# Fitting a helical minibinder to the loops of a DsbD domain

A surface made mostly of loops poses an awkward chemical problem. Here, exposed tyrosine and proline rings lie among charged side chains and backbone carbonyls, so a binder must cover the nonpolar patches while compensating for the water it strips from their polar neighbors. The target was a protein from Acidobacteriota containing the N-terminal domain of the thiol:disulfide interchange protein DsbD. Every structure and outcome described here was computed, and none was measured.

Target sequence: MNAMRLGLCALILAGFAAAQDFPPGSRAPSIEYFPPEITTVYRGHAKPVQLQFRIASGFHINSNRPKQEYLKKTELKLDAPTDIAILKVTYPAGEDRSFPFSPDEKLSVYTGDFAVAVSVRPLKTVLPTKYAVHGTLKYQACDNAACYPPKQMPVSFEIKVVKDPNANKRRNPAQSPHAHR

Starting minibinder, 93 residues: MSREREERLRRELEELVRELRERERELEELRDFLEEQGQGEYFRDLRRILEDIAERLRRGEDIEADLEEMVREARALKGQMRRLIDEARRAMR

Modelled complex:
Amino acid sequence: MNAMRLGLCALILAGFAAAQDFPPGSRAPSIEYFPPEITTVYRGHAKPVQLQFRIASGFHINSNRPKQEYLKKTELKLDAPTDIAILKVTYPAGEDRSFPFSPDEKLSVYTGDFAVAVSVRPLKTVLPTKYAVHGTLKYQACDNAACYPPKQMPVSFEIKVVKDPNANKRRNPAQSPHAHR
Amino acid sequence: MSREREERLRRELEELVRELRERERELEELRDFLEEQGQGEYFRDLRRILEDIAERLRRGEDIEADLEEMVREARALKGQMRRLIDEARRAMR
């Protein structure tokens, strides 16, 4: 599974197996997901969680905003407990690149490592404990010759919800400082 | 010269559409398996793009730059359909 074995095998597979209309043996590239460490979040407060991915060498995926109608975007779909709001999913900017299968076009892509930021906010009333957020990353990988069918991969992350240490200061309205001191 | 180029692009595009129709028929035979694998929506999307290209070609209103774009799109679609057919057949074995 190391780089030396990959280097030898890739040359044999890539060069001569790809025939015209029916290329044999081509496989969609793997994307690795690196779950974040458990993120501590005060209830009632928003905090970003970074989901990290690695695209195999020699491949790219479309960005979240591909320019071409025939390309499928990278998209994160999350299924969170109702007590955990998902406020925003932020994708990195795609890189504009040209590839041999369409050399006079610029494609908006991700290569190598990328991260998707997820802003979460536990409700103010949620039980302070651990919560899991599940979902899938939808993506379409391509090599220099063509795009593969789109795929989904499971993702998940955990947050540890804790009480806001300043909650008592905000919850003291009856003691208005109207001035007796 | 530009007319000759446009005529060549139209002939190329007609050939690509014919090839895409053949691949479409292969994918239709695989439709139930594609749905089972979660690729049914993708197949429908590829068909939609093919139909758009074929309709534009039939109307004959596109200029040289549009035809070049359509040829690029058709070539990319051919590669995508081929990869989908190959994956489906491999998975069925």

The binder met the target with its second and third helices. Helix 2 presented Gln39, Tyr42, Asp45 and Ile49, while helix 3 offered a stripe of side chains from Arg72 to Glu87. In each round, a script edited the best design so far, called the reference, and the variant was compared with it. All edits refer to the binder.

## Round 1: p.Gln39Val + p.Glu87Trp

The pair p.Gln39Val + p.Glu87Trp was evaluated, and the resulting binder was predicted to be far looser than the reference. Gln39 had hydrogen-bonded to the backbone of target Pro150, while Glu87 had rested on target Pro149 and formed a salt bridge with Lys151. Valine cannot make that hydrogen bond and tryptophan has no charge. The variant found no reliable placement on the target, and the blame could not be divided. Both edits were dropped.

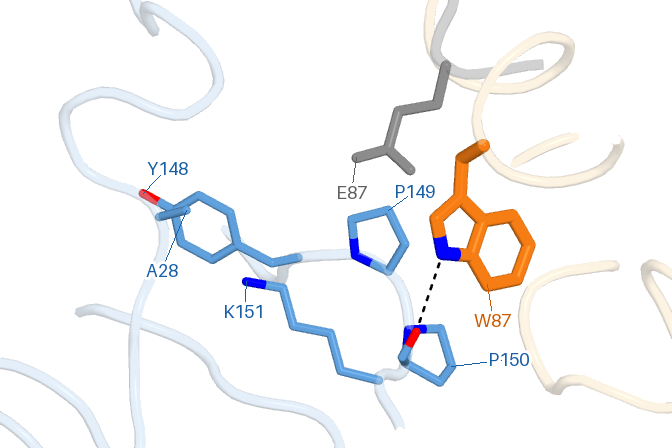
The site of p.Glu87Trp near target Pro149, Pro150 and Lys151, with the old side chain gray, the new one orange and target residues blue. Dashes in these pictures mark polar contacts in a single prediction; a bond that most other predictions lack is treated as absent in the text.

## Round 2: p.Arg72Ile + p.Arg90Thr

Variant p.Arg72Ile + p.Arg90Thr showed a predicted gain in affinity. Arg72 had lain against target Asp104 and Glu105, forming a salt bridge with the latter, whereas Ile72 simply leaned on Glu105. Arg90 had only grazed target Gly25 and Ser26, and Thr90 made no lasting contact. Exposed salt bridges can be worth little in water, but these contacts did not explain the gain. Both edits entered the reference.

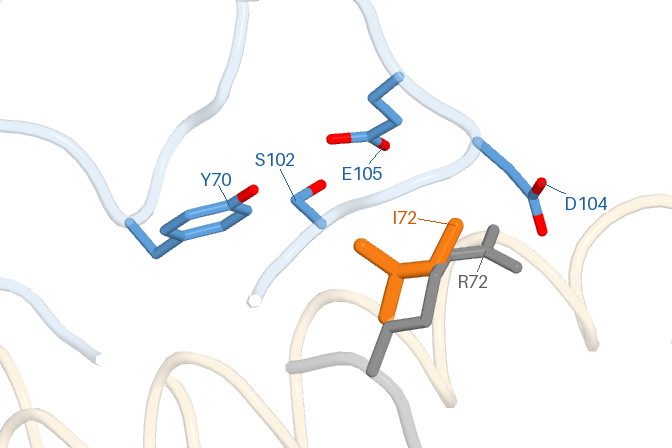
The p.Arg72Ile edit beside target Asp104 and Glu105.

## Round 3: p.Gln39Tyr + p.Arg83Ile

The model suggested that p.Gln39Tyr + p.Arg83Ile severely hindered recognition of the target. Arg83 had formed a salt bridge with target Asp143, hydrogen-bonded to Tyr148 and the Ala146 backbone, and lain against both of those residues. Isoleucine has neither the reach nor the polar groups for this network. Gln39 was also replaced, however, so the lack of a credible complex could not be pinned on either edit. The reference stood.

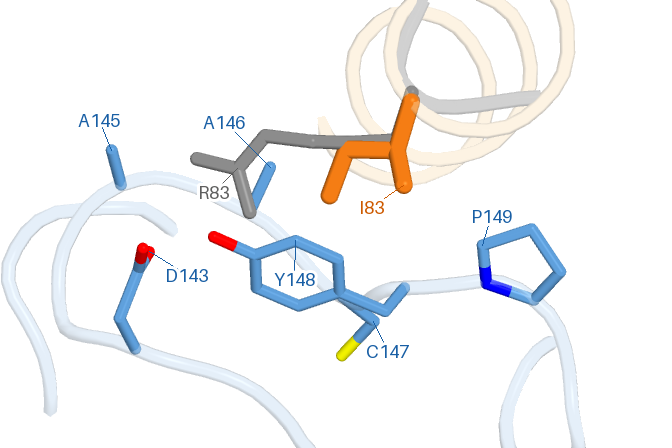
The p.Arg83Ile edit near target Asp143, Ala146 and Tyr148, with the variant overlaid on the earlier design's pose.

## Round 4: p.Leu77Ile + p.Thr90Arg

The computed expectation was that p.Leu77Ile + p.Thr90Arg strengthened binding. Leu77 had made no consistent target contact, but Ile77 settled against target Tyr70, plausibly because its branch sits nearer the backbone and presents a different shape to the ring. Neither residue at position 90 held on to the target, making Ile77 the likelier, though unproven, contributor. Both edits were kept, restoring the original Arg90.

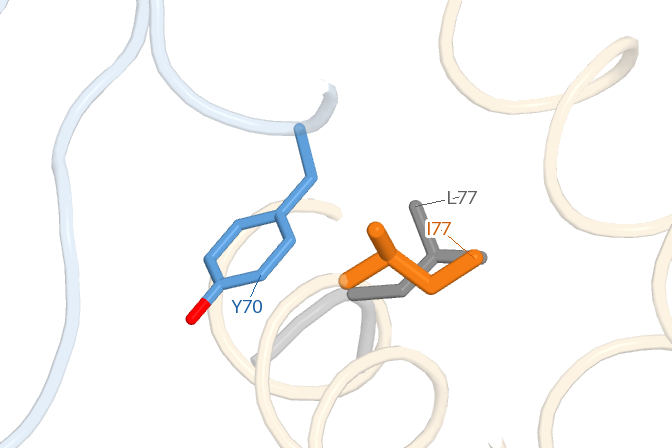
The p.Leu77Ile edit next to target Tyr70.

## Round 5: p.Gln39Glu

Relative to the reference, p.Gln39Glu seemed in the model to strongly disfavor complex formation. Proline has no backbone NH, so target Pro150 offers only a carbonyl, which needs a hydrogen-bond donor. Glutamine supplies one, while the nearly identical shape of glutamate carries only acceptors and a negative charge. That mismatch probably explains why no convincing complex emerged. Gln39 stayed.

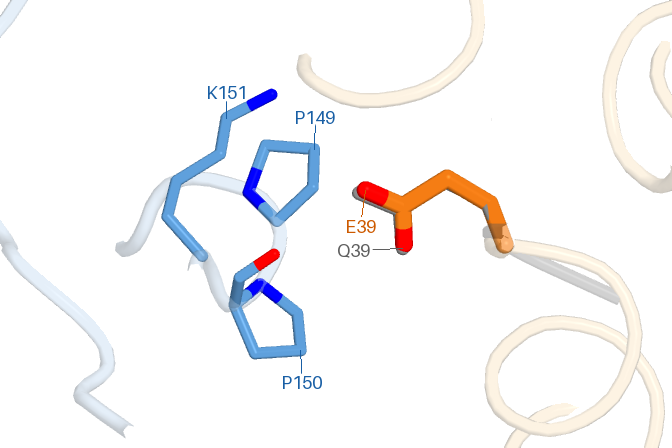
The p.Gln39Glu edit near target Pro150 and Lys151, superimposed on the earlier design's pose.

## Round 6: p.Tyr42Val + p.Ile72Lys

Following p.Tyr42Val + p.Ile72Lys, the binder was expected to hold the target far less tightly. Tyr42 had covered target Pro149 and Pro150 and hydrogen-bonded to Gln140, a combination beyond a short, nonpolar valine. Lysine at position 72 might in principle have paired with target Glu105, which Ile72 had touched, but the variant could not be placed with confidence. Neither edit was retained.

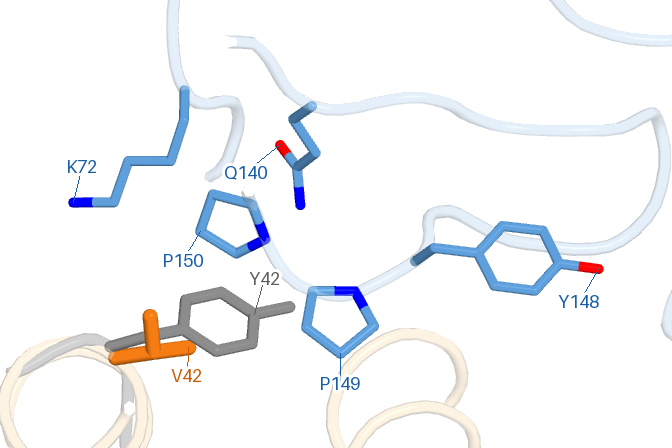
The p.Tyr42Val edit near target Gln140, Pro149 and Pro150, shown on the earlier design's pose.

## Round 7: p.Asp45Tyr

With p.Asp45Tyr under evaluation, the prediction was a much looser binder. Asp45 had sat against target Lys72 in a salt bridge. Tyrosine removed the charge and added a large ring, and no dependable binding geometry remained. Lost charge pairing, crowding or both could have been responsible. The reference kept Asp45.

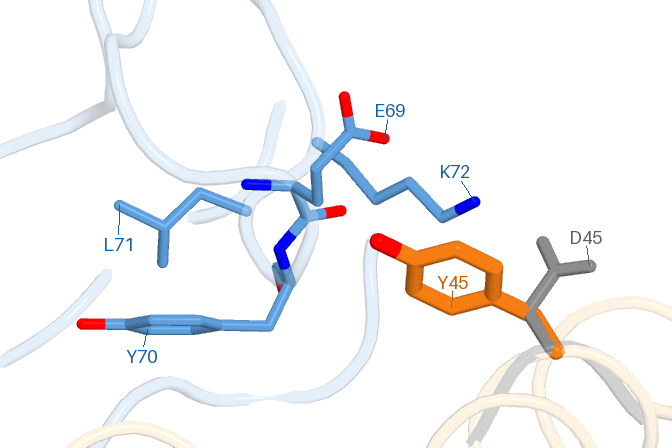
The p.Asp45Tyr edit near target Tyr70 and Lys72, overlaid on the earlier design's pose.

## Round 8: p.Tyr42Met + p.Ile72Asn

Variant p.Tyr42Met + p.Ile72Asn gave a large computed loss in affinity, with no trustworthy arrangement of the complex. Methionine is hydrophobic but lacks the flat face that Tyr42 laid on the target prolines and the hydroxyl it offered Gln140. Asparagine also replaced the isoleucine resting on target Glu105, so the causes could not be separated. Both edits were discarded.

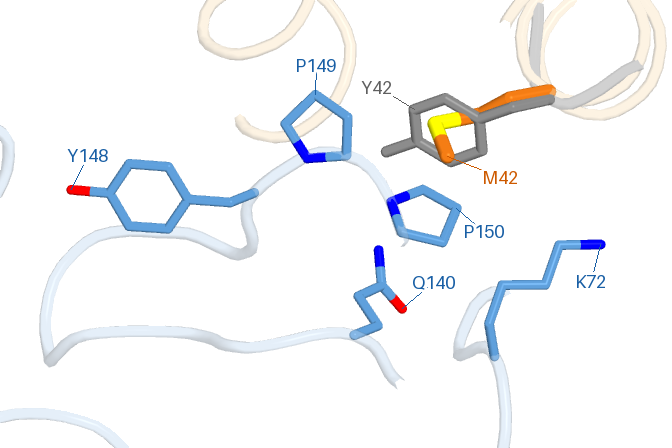
The p.Tyr42Met edit beside target Gln140, Pro149 and Pro150, placed on the earlier design's pose.

## Round 9: p.Ile77Tyr + p.Gln80Met

The model indicated that p.Ile77Tyr + p.Gln80Met greatly impaired recognition. Tyr77 still touched target Tyr70, and Met80 lay against Tyr70 and Cys147, but the hydrogen bonds from Gln80 to target Gln140 and the Tyr70 backbone were gone. On helix 2, Asp45 no longer packed against target Lys72, nor Ile49 against Tyr70. Nonpolar contact apparently could not replace the amide, although the bulkier Tyr77 may also have disturbed the fit. The reference was unchanged.

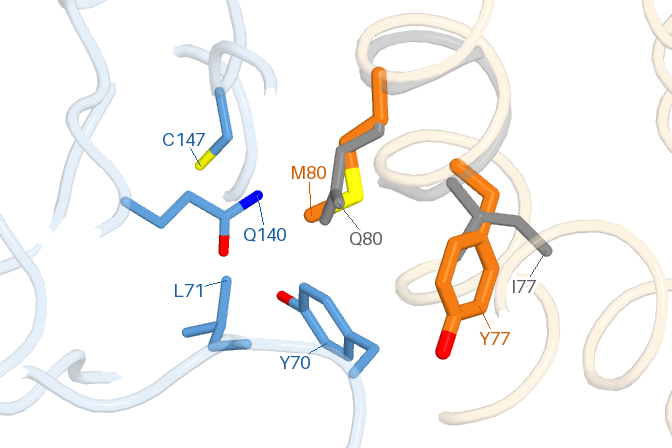
The p.Ile77Tyr + p.Gln80Met edits among target Tyr70, Gln140 and Cys147.

## Round 10: p.Glu73Phe + p.Gln80Trp

The forecast for p.Glu73Phe + p.Gln80Trp was much weaker binding. Glu73 had rested on target Tyr70, and Gln80 had linked that residue's backbone to Gln140 while touching Cys147. With aromatic rings at both positions, the binder found no clear seat. Tryptophan was plausibly too large for the glutamine's niche, but it was not tested alone. Neither edit went forward.

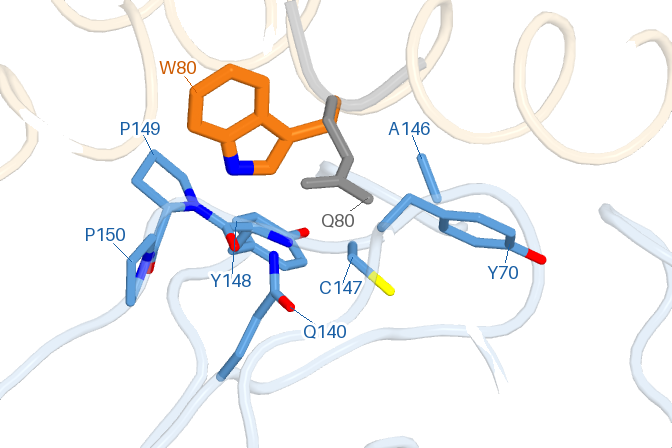
The p.Gln80Trp edit near target Tyr70, Gln140 and Cys147, superimposed on the earlier design's pose.

## Round 11: p.Glu73Lys

Compared with the reference, p.Glu73Lys appeared in the prediction to favor complex formation. Lys73 kept the contact with target Tyr70 and also reached Glu69, lying against it and forming a salt bridge. Lysine probably suited this spot because its hydrocarbon stem could rest on the ring while its tip met the acid. The gain came even though binder Glu68 now approached the like-charged target Asp104. This variant became the reference.

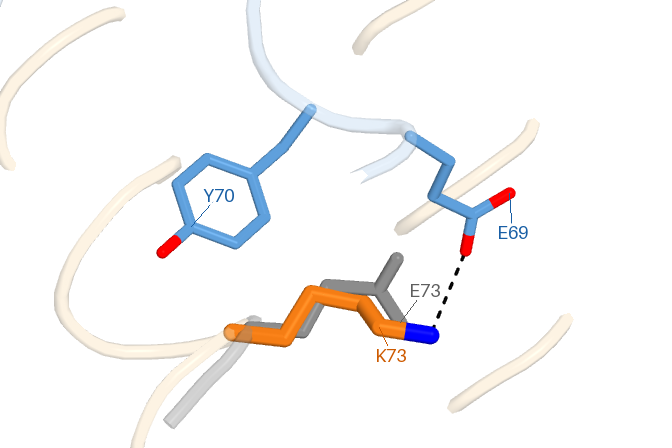
The p.Glu73Lys edit beside target Glu69 and Tyr70.

## Round 12: p.Tyr42Trp + p.Glu68Ala

After p.Tyr42Trp + p.Glu68Ala, the binder was predicted to grip the target less tightly. Trp42 still covered target Pro149 and Pro150 and also touched Lys72 and Gln140, but the hydrogen bond to Gln140 disappeared. Ala68 removed the like-charge approach to target Asp104 and made no stable contact itself. The missing hydrogen bond was the more obvious cost, though neither edit was isolated. Both were set aside.

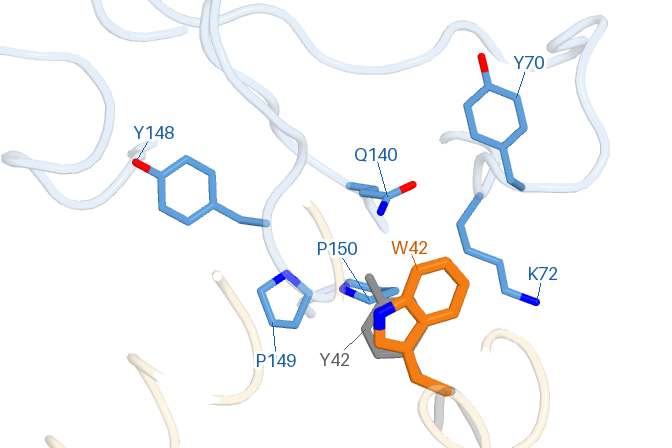
The p.Tyr42Trp edit among target Lys72, Gln140, Pro149 and Pro150.

## Round 13: p.Tyr42Arg

When p.Tyr42Arg was assessed, the modelled binder was far looser than the reference, with no well-defined position on the target. Arginine can donate hydrogen bonds, but its flexible, charged chain is probably a poor substitute for an aromatic ring over target Pro149 and Pro150. It might also have been repelled by nearby target Lys72. Tyr42 remained.

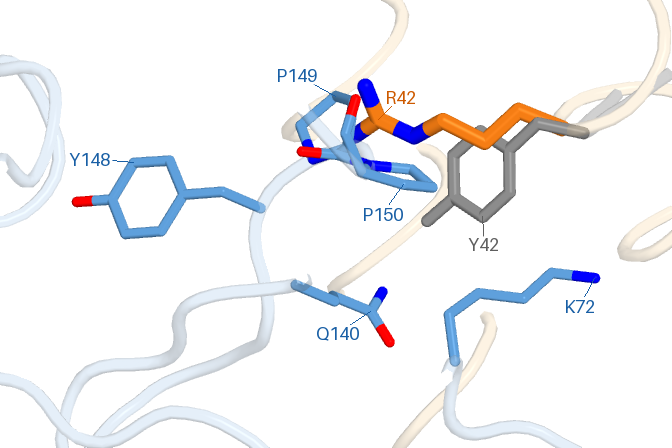
The p.Tyr42Arg edit near target Lys72, Gln140, Pro149 and Pro150, overlaid on the earlier design's pose.

## Round 14: p.Tyr42Ile

Variant p.Tyr42Ile produced a steep drop in predicted affinity and no believable complex. As a lone edit, it suggested that hydrophobicity was not enough against target Pro149 and Pro150. Of the replacements at position 42, only tryptophan had preserved a confident fit, pointing to a need for an aromatic face, ideally with tyrosine's hydrogen bond to Gln140. The edit was not kept.

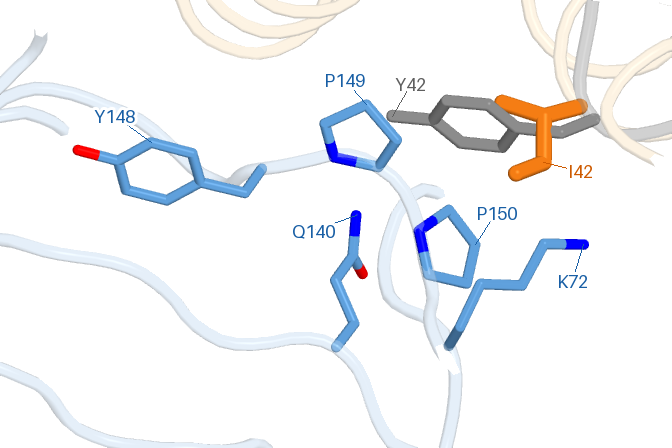
The p.Tyr42Ile edit near target Gln140, Pro149 and Pro150, shown on the earlier design's pose.

## Round 15: p.Gln39Tyr + p.Lys73Glu

According to the model, p.Gln39Tyr + p.Lys73Glu badly hindered recognition. Tyr39 touched target Pro149 and hydrogen-bonded to Lys151, giving up the bond to the Pro150 backbone. Glu73 stayed on target Tyr70 but brought a like charge close to Glu69, which now paired with binder Arg48. Undoing round 11 probably explained part of the loss, and the longer tyrosine's failure to take over from Gln39 may have added to it. The reference held.

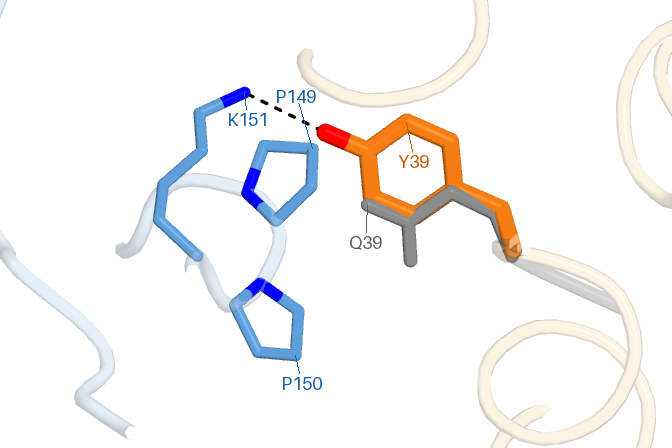
The p.Gln39Tyr edit beside target Pro149, Pro150 and Lys151.

## Round 16: p.Glu87Leu

The calculation implied that p.Glu87Leu weakened binding. Leu87 rested on target Pro149 just as Glu87 had, but could not form the salt bridge with Lys151. Because the packing survived and nothing else was edited, the charge pair was the likeliest missing ingredient. Glu87 was retained.

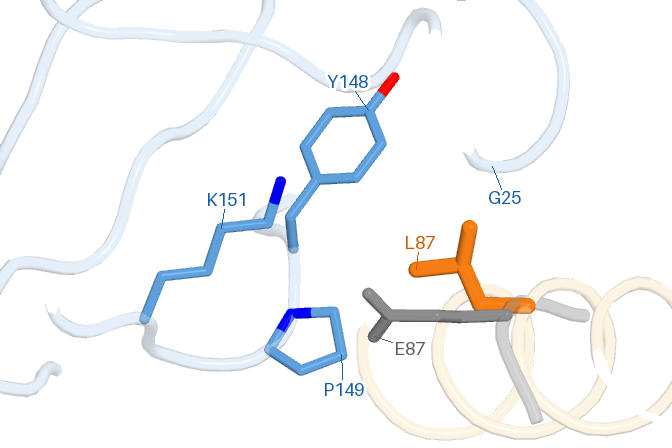
The p.Glu87Leu edit next to target Pro149 and Lys151.

## Round 17: p.Tyr42Arg + p.Lys73Glu

Against the reference, p.Tyr42Arg + p.Lys73Glu was predicted to disfavor complex formation heavily. The pair removed both the ring covering the target prolines and the positive partner of target Glu69, leaving no reliable docking arrangement. Arg42 alone had done as much in round 13, so this revealed little more about position 73. Both edits were rejected.

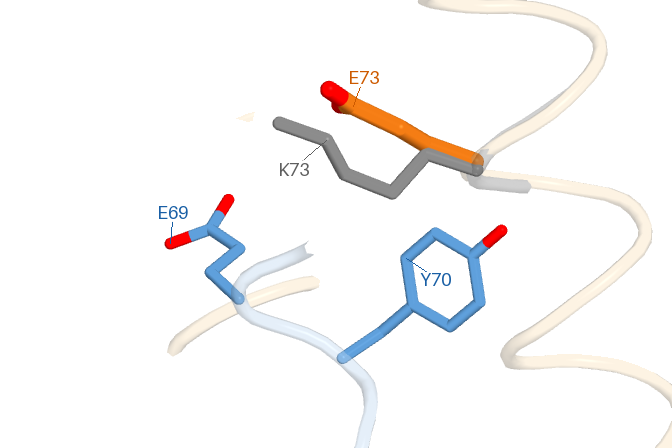
The p.Lys73Glu edit near target Glu69 and Tyr70, superimposed on the earlier design's pose.

## Round 18: p.Met70Val + p.Glu87Met

Following p.Met70Val + p.Glu87Met, the binder was expected to bind less tightly. Binder position 70 made no persistent target contact with either residue. Met87 kept target Pro149 and reached Phe22 and Pro23, but lost the salt bridge to Lys151, while binder Glu68 was no longer close to target Asp104. As in round 16, nonpolar contact seemed not to repay the lost charge pair, although Val70 could have contributed. Neither edit was adopted.

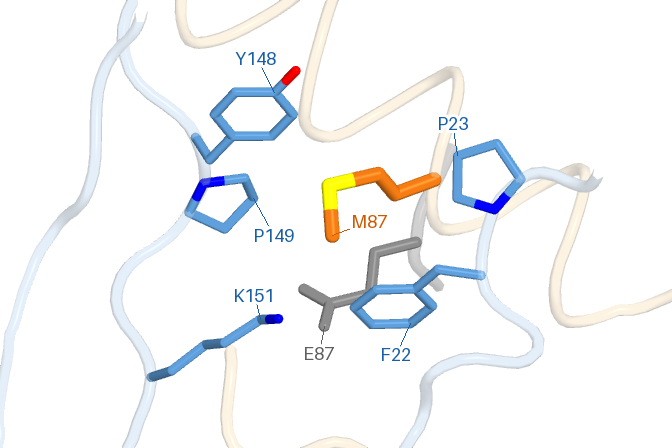
The p.Glu87Met edit among target Phe22, Pro23, Pro149 and Lys151.

## The resulting design

The best design overall came from round 11 and differed from the start by p.Arg72Ile + p.Glu73Lys + p.Leu77Ile. It was predicted to bind far better than the starting binder, through a confidently modelled interface.

Final sequence: MSREREERLRRELEELVRELRERERELEELRDFLEEQGQGEYFRDLRRILEDIAERLRRGEDIEADLEEMVIKARAIKGQMRRLIDEARRAMR

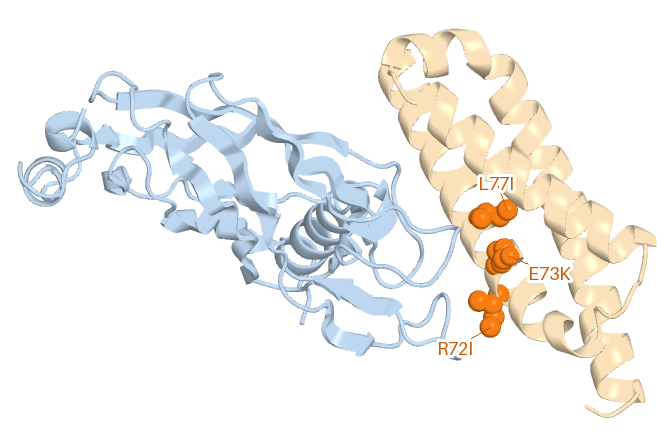
The whole final complex, with the target pale blue, the binder pale orange and the side chains that differ from the start as orange spheres.

## What this target wants from a binder

Around target Gln140 and the loop from Asp143 to Pro150, the predictions favored precise polar partners combined with ring packing. Binder position 39 called for glutamine to donate to the Pro150 carbonyl, and position 42 for tyrosine to cover the prolines and bond to Gln140, with Leu84 also resting on Pro149. Gln80 bridged target Gln140 and the Tyr70 backbone, and Arg83 engaged Asp143, Ala146 and Tyr148. Both look worth preserving, though they were only replaced alongside other edits.

Elsewhere, the predictions favored complementary charges: binder Asp45 for target Lys72, Glu87 for target Lys151, and Lys73 for target Glu69. Target Tyr70 was best served by aliphatic surface from binder Ile49, Ala76, Ile77 and the stem of Lys73. Binder Ile72 against target Glu105 belonged to an improved design, but its own contribution was never isolated.

The predictions argued against an acid at binder position 39 or 73, a nonaromatic residue at 42, and bulky rings at 45 or, less certainly, 80. Above all, they discouraged trading the hydrogen bonds and salt bridges at positions 39, 42, 45, 80, 83 and 87 for more hydrophobic contact.